The target was a PIN domain-containing protein from Sphingobacteriaceae: MSGNVIFDTNIVIYLSKKLLAPEKVFTENIMYSISIISKMELLGYAFNSNLEENYISDLIDSLNVVPLNDAVVNMTISIRKNNRIKLPDAIIYATAQVMNGKLLTNNISDFEKLNGSVELFNPLNS

The starting nanobody, numbered sequentially rather than by an antibody scheme, was: QVQLVESGGGLVQPGRSLRLSCAASGYTFRILLMAWYRQAPGKQRELVASILGVSLPDYADSVKGRFTISRDNGKNTVYLQMNSLKPEDTAVYYCNVNGKKYWGQGTQVTVSS

Predicted starting complex, target first:
Amino acid sequence: MSGNVIFDTNIVIYLSKKLLAPEKVFTENIMYSISIISKMELLGYAFNSNLEENYISDLIDSLNVVPLNDAVVNMTISIRKNNRIKLPDAIIYATAQVMNGKLLTNNISDFEKLNGSVELFNPLNS
Amino acid sequence: QVQLVESGGGLVQPGRSLRLSCAASGYTFRILLMAWYRQAPGKQRELVASILGVSLPDYADSVKGRFTISRDNGKNTVYLQMNSLKPEDTAVYYCNVNGKKYWGQGTQVTVSS
């Protein structure tokens, strides 16, 4: 495994709505993942159409969905003890940290304040 | 090493159809994005169609409504159904996976009377 990329919830939305070109995001030898919390956020809304729901579900099925295992939970607790951050964002950042991966997000500022080791990248500004 | 083998090209008259196939092998990761590019003589390689997962296709404006990309869910094989072909579609067609820099040999499509 050459590397890991974790998508913030919004990145999945932008891909599904064709607001982010997939060829600018995907490259070889990378495992693409989301947190289980992102899956809950994406599928937990009342969709206006089955087509929209199917797009999101298919994309999620193509990704590695990372559970709230002990490593992620313990990392999330540590992050929240030392930072003012919303729980979903802490879980997403912790997931990237545990996987030693890069976090793709359009909200760089929300994560930069953590002063952590996770590489952040906004694919909308490339 | 991932290997890409394109097939299905040929010489056809305008208005006819062709179906291109590309088989990917030698991978160790799930292939999320598959795409078709084309390159006409003297021009830059351009994206024709892509598919993310099995149900999120996207198309260049010049081929919308005429071309359909699809993917076999159980195999890493991508297809391009090309209907209502025009002389402007003449090019070597290449497939691509997960935005790789590597390209196969391509398959020639020639649309001419």
């Amino acid at each position: 495994m050459s590397g890991n990329v974790i998508f913030d919830t919004n990145i999945v939305i932008y891909l599904s709505k064709k607001l982010l070109a997939p060829e600018k995001v995907f490259t070889e030898n990378i495992m693409y993942s989301i947190s289980i919390i992102s899956k809950m956020e994406l599928l937990g809304y009342a969709f206006n159409s089955n087509l929209e729901e199917n797009y999101i579900s298919d994309l999620i099925d193509s990704l590695n969905v990372v559970p709230l295992n002990d490593a992620v939970v313990n990392m999330t607790i540590s992050i929240r003890k030392n930072n003012r951050i919303k729980l979903p964002d802490a879980i997403i950042y912790a997931t990237a940290q545990v996987m030693n991966g890069k976090l793709l997000t359009n909200n760089i500022s929300d994560f930069e304040k953590l002063n952590g080791s996770v590489e952040l990248f906004n694919p909308l500004n490339s | 090493q991932v290997q890409l083998v394109e097939s299905g090209g040929g010489l056809v008259q305008p208005g006819r159809s062709l179906r291109l196939s590309c088989a990917a092998s030698g991978y160790t990761f799930r292939i999320l994005l598959m795409a078709w590019y084309r390159q006409a003589p003297g021009k830059q390689r351009e994206l024709v169609a892509s598919i993310l997962g099995v149900s999120l296709p996207d198309y260049a404006d010049s081929v919308k409504g005429r071309f359909t990309i699809s993917r076999d869910n159980g195999k890493n094989t991508v297809y391009l159904q090309m209907n209502s072909l025009k002389p402007e579609d003449t090019a070597v067609y290449y497939c691509n996976v997960n935005g790789k820099k590597y390209w196969g040999q391509g398959t020639q499509v020639t649309v001419s009377s």

All structures and binding effects described here came from computation, not measurement.

## Mutant 1: position 98

N to Q at position 98, in CDR3, was predicted to be beneficial. The starting nanobody had no reliable placement on the target. In the mutant, Q98 rested against target F26 and T27 and formed a backbone-to-backbone hydrogen bond with E28. Glutamine is one methylene longer than asparagine, and that reach may have helped seat the loop. This mutant became the incumbent, the best design so far.

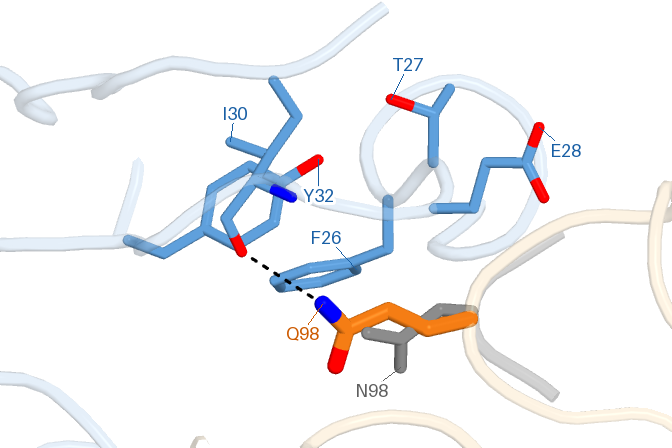
N to Q at binder position 98, with the old side chain gray, the new one orange, and target F26, T27, E28, I30 and Y32 blue. Dashes in these pictures mark polar contacts in a single prediction; the text goes by what most predictions agree on, which may be fewer bonds.

## Mutant 2: position 33

L to A at position 33, in CDR1, gave a predicted loss. L33 had lain against target P22, E23 and F26, whereas the alanine mutant could not be docked with confidence. A lone methyl group probably left too much of that largely nonpolar patch uncovered, and leucine was retained.

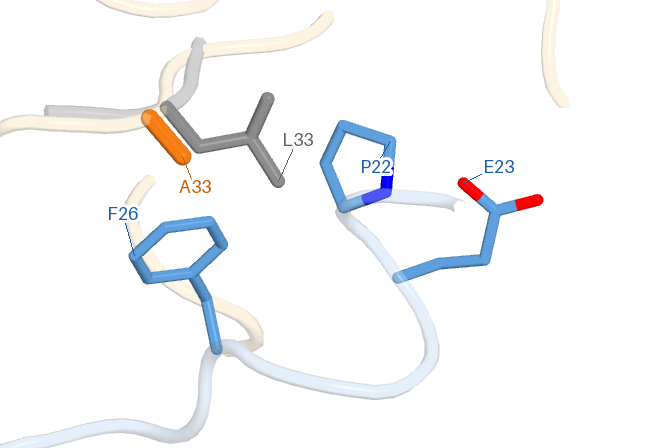
L to A at binder position 33, with target P22, E23 and F26.

## Mutant 3: position 99

For G to Q at position 99, in CDR3, the predicted effect was positive. Both residues only grazed target F26, T27 and E28. The gains lay elsewhere: binder Y27 met target N29, binder F29 met M31, and Q98 added a hydrogen bond to the backbone of target E28. Replacing flexible glycine may have steadied the loop. The substitution joined Q98 in the incumbent.

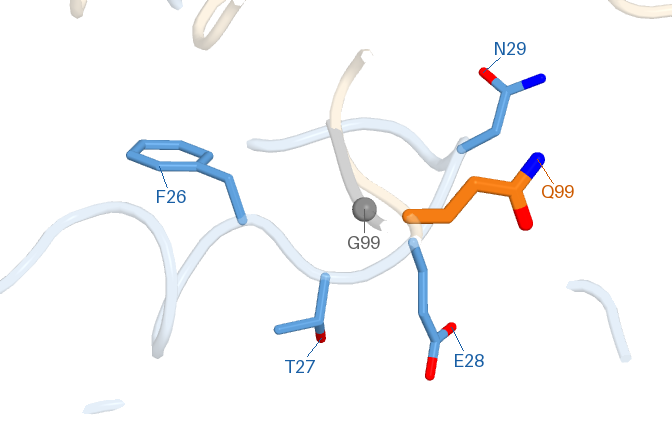
G to Q at binder position 99, with target F26, T27, E28 and N29.

## Mutant 4: position 54

V to H at position 54, in CDR2, was predicted to be deleterious. The backbone hydrogen bond from this position to target D58 survived, but binder F29 lost target I30, and Q98 lost its added bond to target E28. The larger, more polar ring may have shifted the nanobody, so valine stayed.

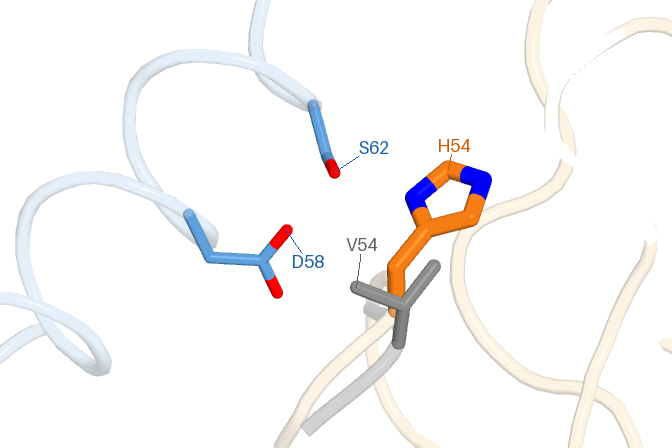
V to H at binder position 54, with target D58 and S62.

## Mutant 5: position 56

A predicted loss followed L to N at position 56, in CDR2. Leucine had leaned on target S16 and Y55, while asparagine merely brushed these and L15 and K18. Binder Q98 exchanged its added hydrogen bond to target E28 for one to T27, and binder Y27 and L32 each lost contact. A polar amide was probably a poor replacement for hydrocarbon beside an aromatic ring. The incumbent stood.

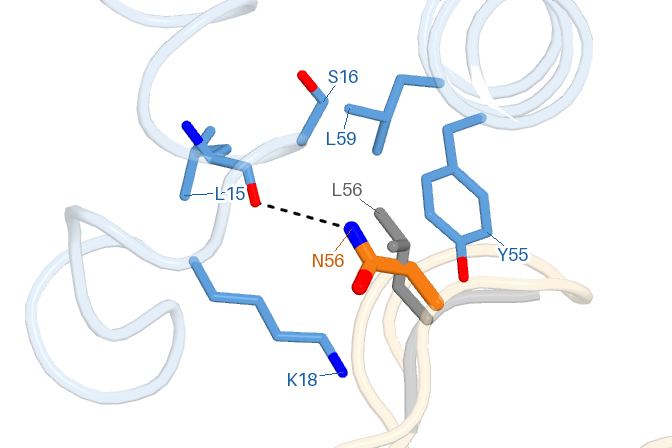
L to N at binder position 56, with target L15, S16, K18, Y55 and L59.

## Mutant 6: position 52

L to T at position 52, in CDR2, produced a large predicted loss. L52 had nestled among target L15, P22, F26 and L59, all nonpolar. With threonine, no dependable binding arrangement emerged. Its shorter side chain probably underfilled the site while bringing a hydroxyl into oily surroundings. Leucine was kept.

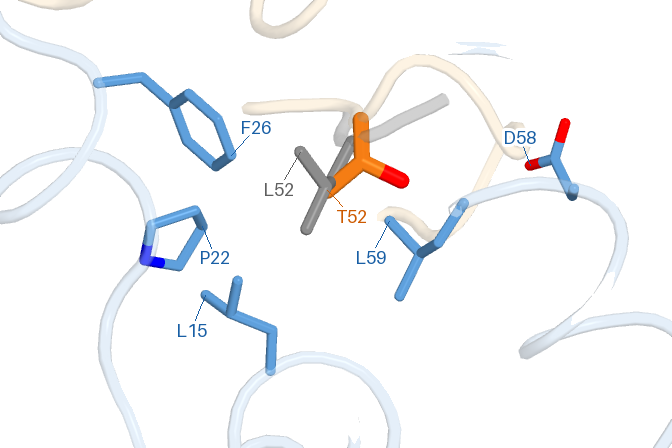
L to T at binder position 52, with the mutant laid onto the earlier design's pose beside target L15, P22, F26, D58 and L59.

## Mutant 7: position 29

The predicted effect of F to W at position 29, in CDR1, was negative. Phenylalanine had sat against target I30 and M31. Tryptophan lost M31 and only skimmed N29 and I30, suggesting that its fused rings could not lie as closely along this loop. It was not carried forward.

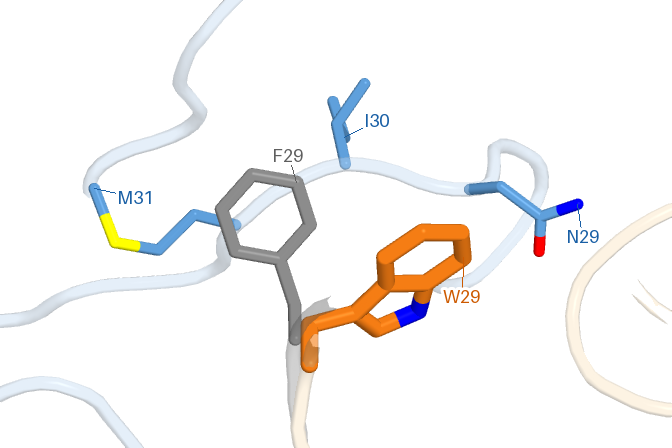
F to W at binder position 29, with target N29, I30 and M31.

## Mutant 8: position 32

L to Y at position 32, in CDR1, was predicted to be strongly deleterious. Leucine had contacted target F26, Y32, S62 and L63. Tyrosine hydrogen-bonded to the backbone of target Y32 but gave up S62 and L63. Binder R30 and Q98 also gained hydrogen bonds, while binder Y27 and F29 lost their packing. The new bonds apparently could not offset a poorer fit, and the incumbent stood.

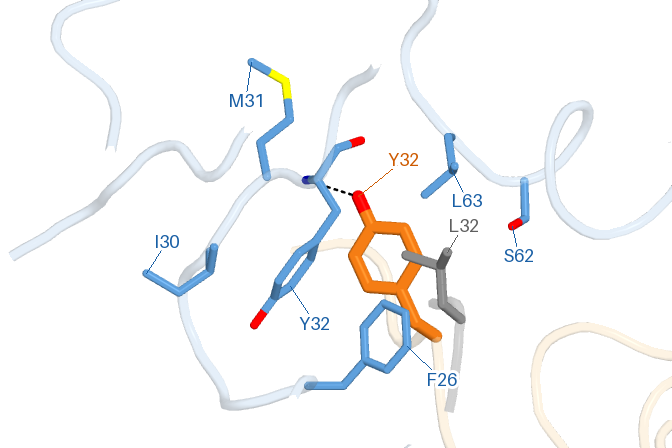
L to Y at binder position 32, with target F26, I30, M31, Y32, S62 and L63.

## Mutant 9: position 33

L to M at position 33 brought a large predicted loss. Methionine kept target P22 and F26 but not E23. Despite new contacts from binder V54 and Q98, binder L52 lost target P22, binder Y27 lost N29, and Q98 lost its added hydrogen bond. An unbranched, flexible chain may have supported its neighbours less well than leucine, which remained.

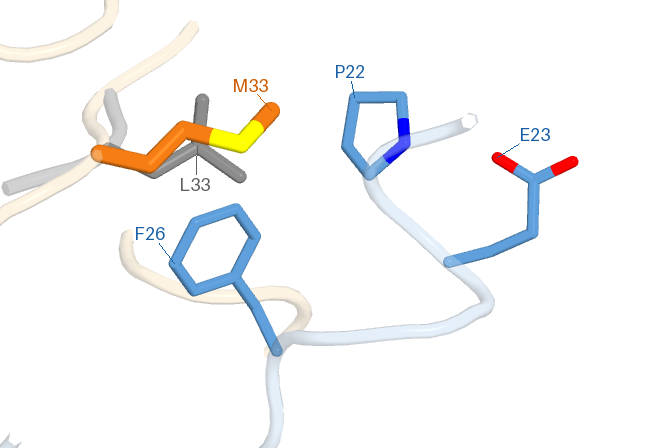
L to M at binder position 33, with target P22, E23 and F26.

## Mutant 10: position 32

For L to F at position 32, the predicted effect was strongly negative. Where leucine had fitted among target F26, Y32, S62 and L63, phenylalanine left the complex without a trustworthy model. Since tyrosine had also fared badly, the likely difficulty was the rigid ring they share rather than a hydroxyl. The mutant was dropped.

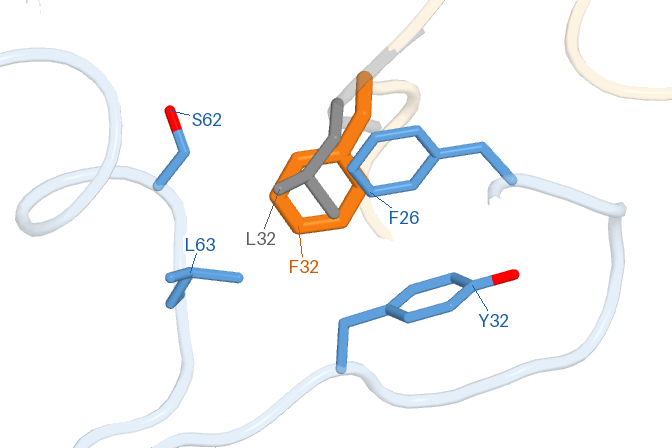
L to F at binder position 32, with target F26, Y32, S62 and L63.

## Mutant 11: position 33

L to I at position 33 was predicted to be highly deleterious. Both isomers touched target P22, E23 and F26, so the contacts did not explain the result. Isoleucine branches nearer the backbone, and a requirement for leucine's particular shape would fit the alanine and methionine results too. The incumbent was unchanged.

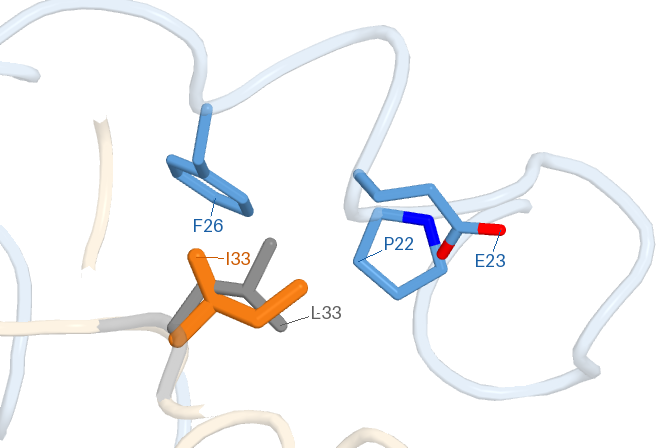
L to I at binder position 33, with target P22, E23 and F26.

## Mutant 12: position 30

R to T at position 30, in CDR1, led to a predicted loss. Arginine had hydrogen-bonded to the backbone of target D61 and rested on S62. Threonine, probably too short to make that bond, hardly reached S62. Binder V54, S55 and Q99 gained contacts, but binder Y27, L33 and L52 lost some. Arginine stayed.

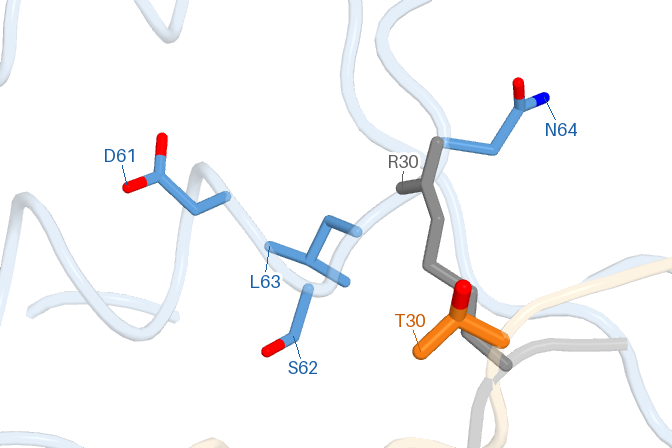
R to T at binder position 30, with target D61, S62, L63 and N64.

## Mutant 13: position 29

F to Y at position 29 yielded a predicted gain. Tyrosine preserved the contacts with target I30 and M31, extended them to N29, and hydrogen-bonded to N29 through its own backbone, not its new hydroxyl. Unlike tryptophan, it kept a single ring, and it may have settled more closely against the loop. The incumbent now carried Y29, Q98 and Q99.

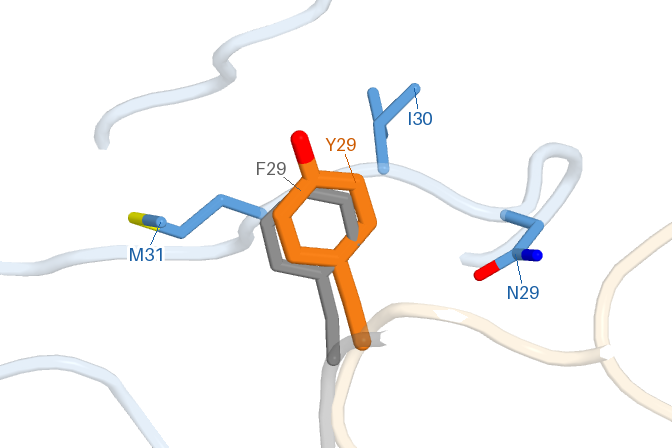
F to Y at binder position 29, with target N29, I30 and M31.

## Mutant 14: position 33

L to I at position 33, now alongside binder Y29, gave a large predicted loss. Target P22, E23 and F26 were again contacted by either residue, leaving no visible cause. The preference for leucine thus held in both backgrounds, and the incumbent stood.

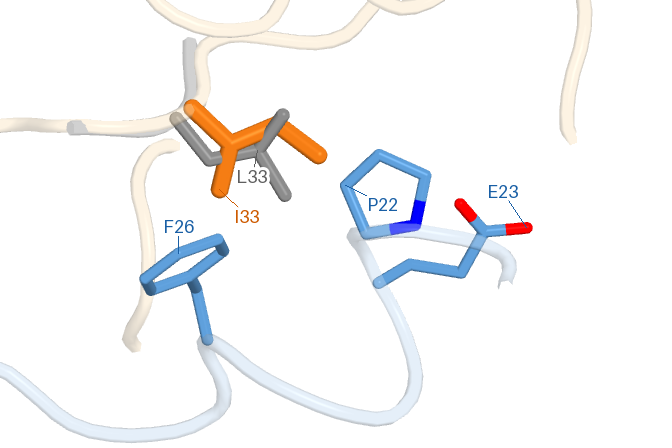
L to I at binder position 33, with target P22, E23 and F26.

## Mutant 15: position 100

The predicted effect of K to P at position 100, in CDR3, was strongly negative. Lysine had no persistent target contact, and proline only grazed target T27, E28 and N29. Binder D58 gained a salt bridge to target K18, and Q98 and Q99 found new contacts, but binder L32 lost target L63, L52 lost L15, and S55 lost Y55. Proline restricts the backbone and may have reshaped CDR3, tilting the nanobody. Lysine was retained.

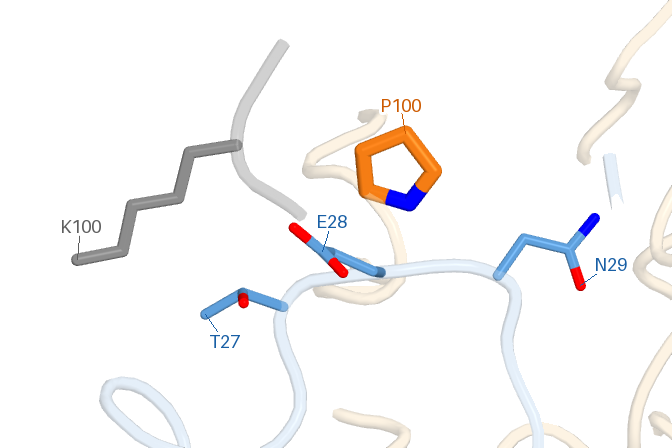
K to P at binder position 100, with the old binder laid onto the new pose beside target T27, E28 and N29.

## Mutant 16: position 32

L to Y at position 32, this time with binder Y29 present, was predicted to be strongly deleterious. Tyrosine kept all of leucine's partners and added a hydrogen bond to the backbone of target Y32. However, binder Y29 and Q98 lost their backbone bonds to target N29 and E28. The ring seemingly fitted only at its neighbours' expense, so leucine remained.

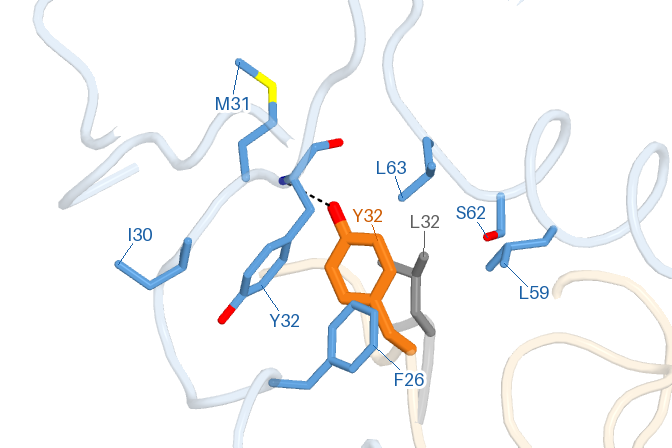
L to Y at binder position 32, with target F26, I30, M31, Y32, L59, S62 and L63.

## Mutant 17: position 99

Q to S at position 99 was predicted to be neutral. Glutamine had brushed target T27, and serine just as lightly touched T27, E28 and N29. Binder Y29 lost its hold on target N29, and Q98 its backbone pairing with E28, with no evident cost. Perhaps replacing glycine mattered more here than the particular side chain. The incumbent kept Q99.

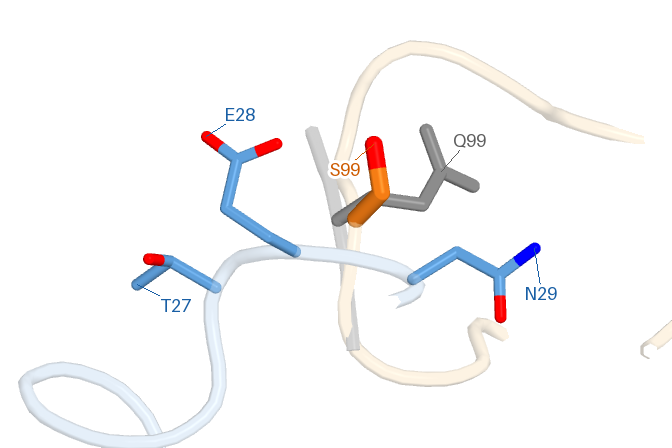
Q to S at binder position 99, with target T27, E28 and N29.

## Mutant 18: position 56

L to I at position 56 was predicted to be beneficial. In the incumbent, leucine had contacted target S16, K18 and Y55. Isoleucine kept Y55 and traded the others for L59, although binder S55 lost touch with target Y55. A more hydrophobic set of partners probably suited this side chain, consistent with the predicted loss for asparagine. I56 entered the incumbent.

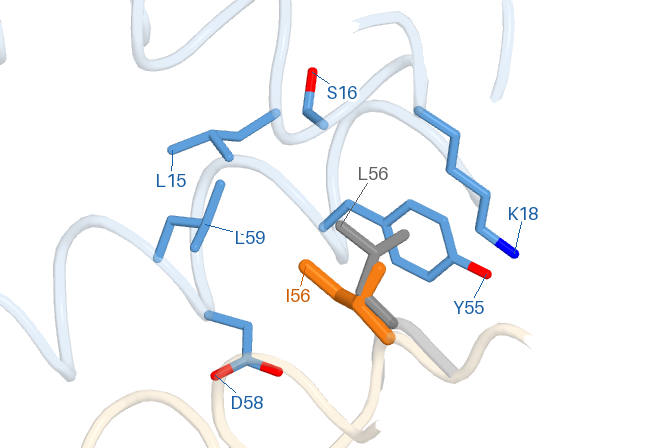
L to I at binder position 56, with target L15, S16, K18, Y55, D58 and L59.

## Mutant 19: position 100

K to P at position 100, now alongside binder I56, resulted in a large predicted loss. Proline again skimmed target T27, E28 and N29, where lysine had made no lasting contact. Binder S55, P57 and Q98 gained contacts, but L33 and Q98 both lost target F26, and binder Y27 lost N29. A distorted loop was again a plausible cause, and the incumbent stood.

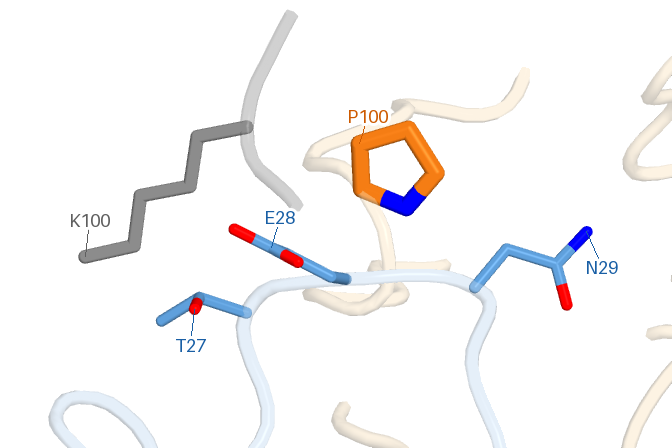
K to P at binder position 100, with the old binder laid onto the new pose beside target T27, E28 and N29.

## The final design

The best design was mutant 18, which combined F to Y at position 29, L to I at 56, N to Q at 98 and G to Q at 99. It showed a large predicted gain over the start and a confidently modelled interface.

Its sequence was: QVQLVESGGGLVQPGRSLRLSCAASGYTYRILLMAWYRQAPGKQRELVASILGVSIPDYADSVKGRFTISRDNGKNTVYLQMNSLKPEDTAVYYCNVQQKKYWGQGTQVTVSS

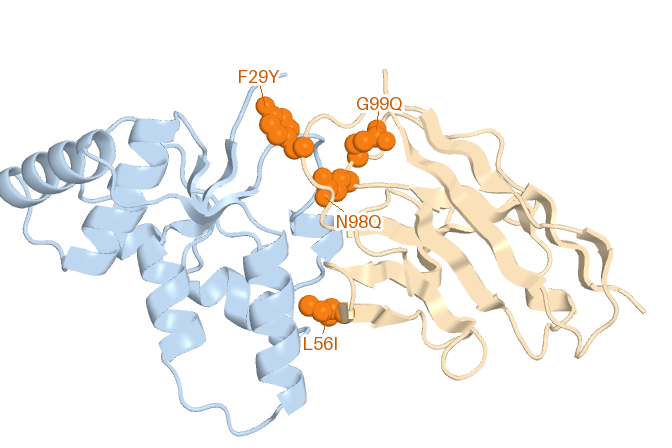
The whole final complex, with the target pale blue, the binder pale orange, and side chains that differ from the start as orange spheres.

## What the predictions favored

The predictions favored leucines at binder positions 32, 33 and 52, gathered around target F26 and reaching L15, P22, L59 and L63. Every replacement tried there was deleterious, even isoleucine at 33, so shape seemed as important as hydrophobicity. At binder position 56, isoleucine against target Y55 and L59 did best.

Around this core, the models preferred tyrosine at binder position 29 along target N29 to M31, arginine at 30 reaching the backbone of target D61, and glutamine at 98 beside target F26 and E28. Binder V54 and S55 hydrogen-bonded to target D58, the backbone of binder P57 bonded to K18, and binder Y27 rested on N29. Position 99 accepted glutamine or serine.

The predictions argued against aromatic rings at binder position 32, tryptophan at 29, histidine at 54, short polar residues at 30, 52 and 56, and proline at 100. New hydrogen bonds or a salt bridge did not rescue mutants that disturbed the existing fit.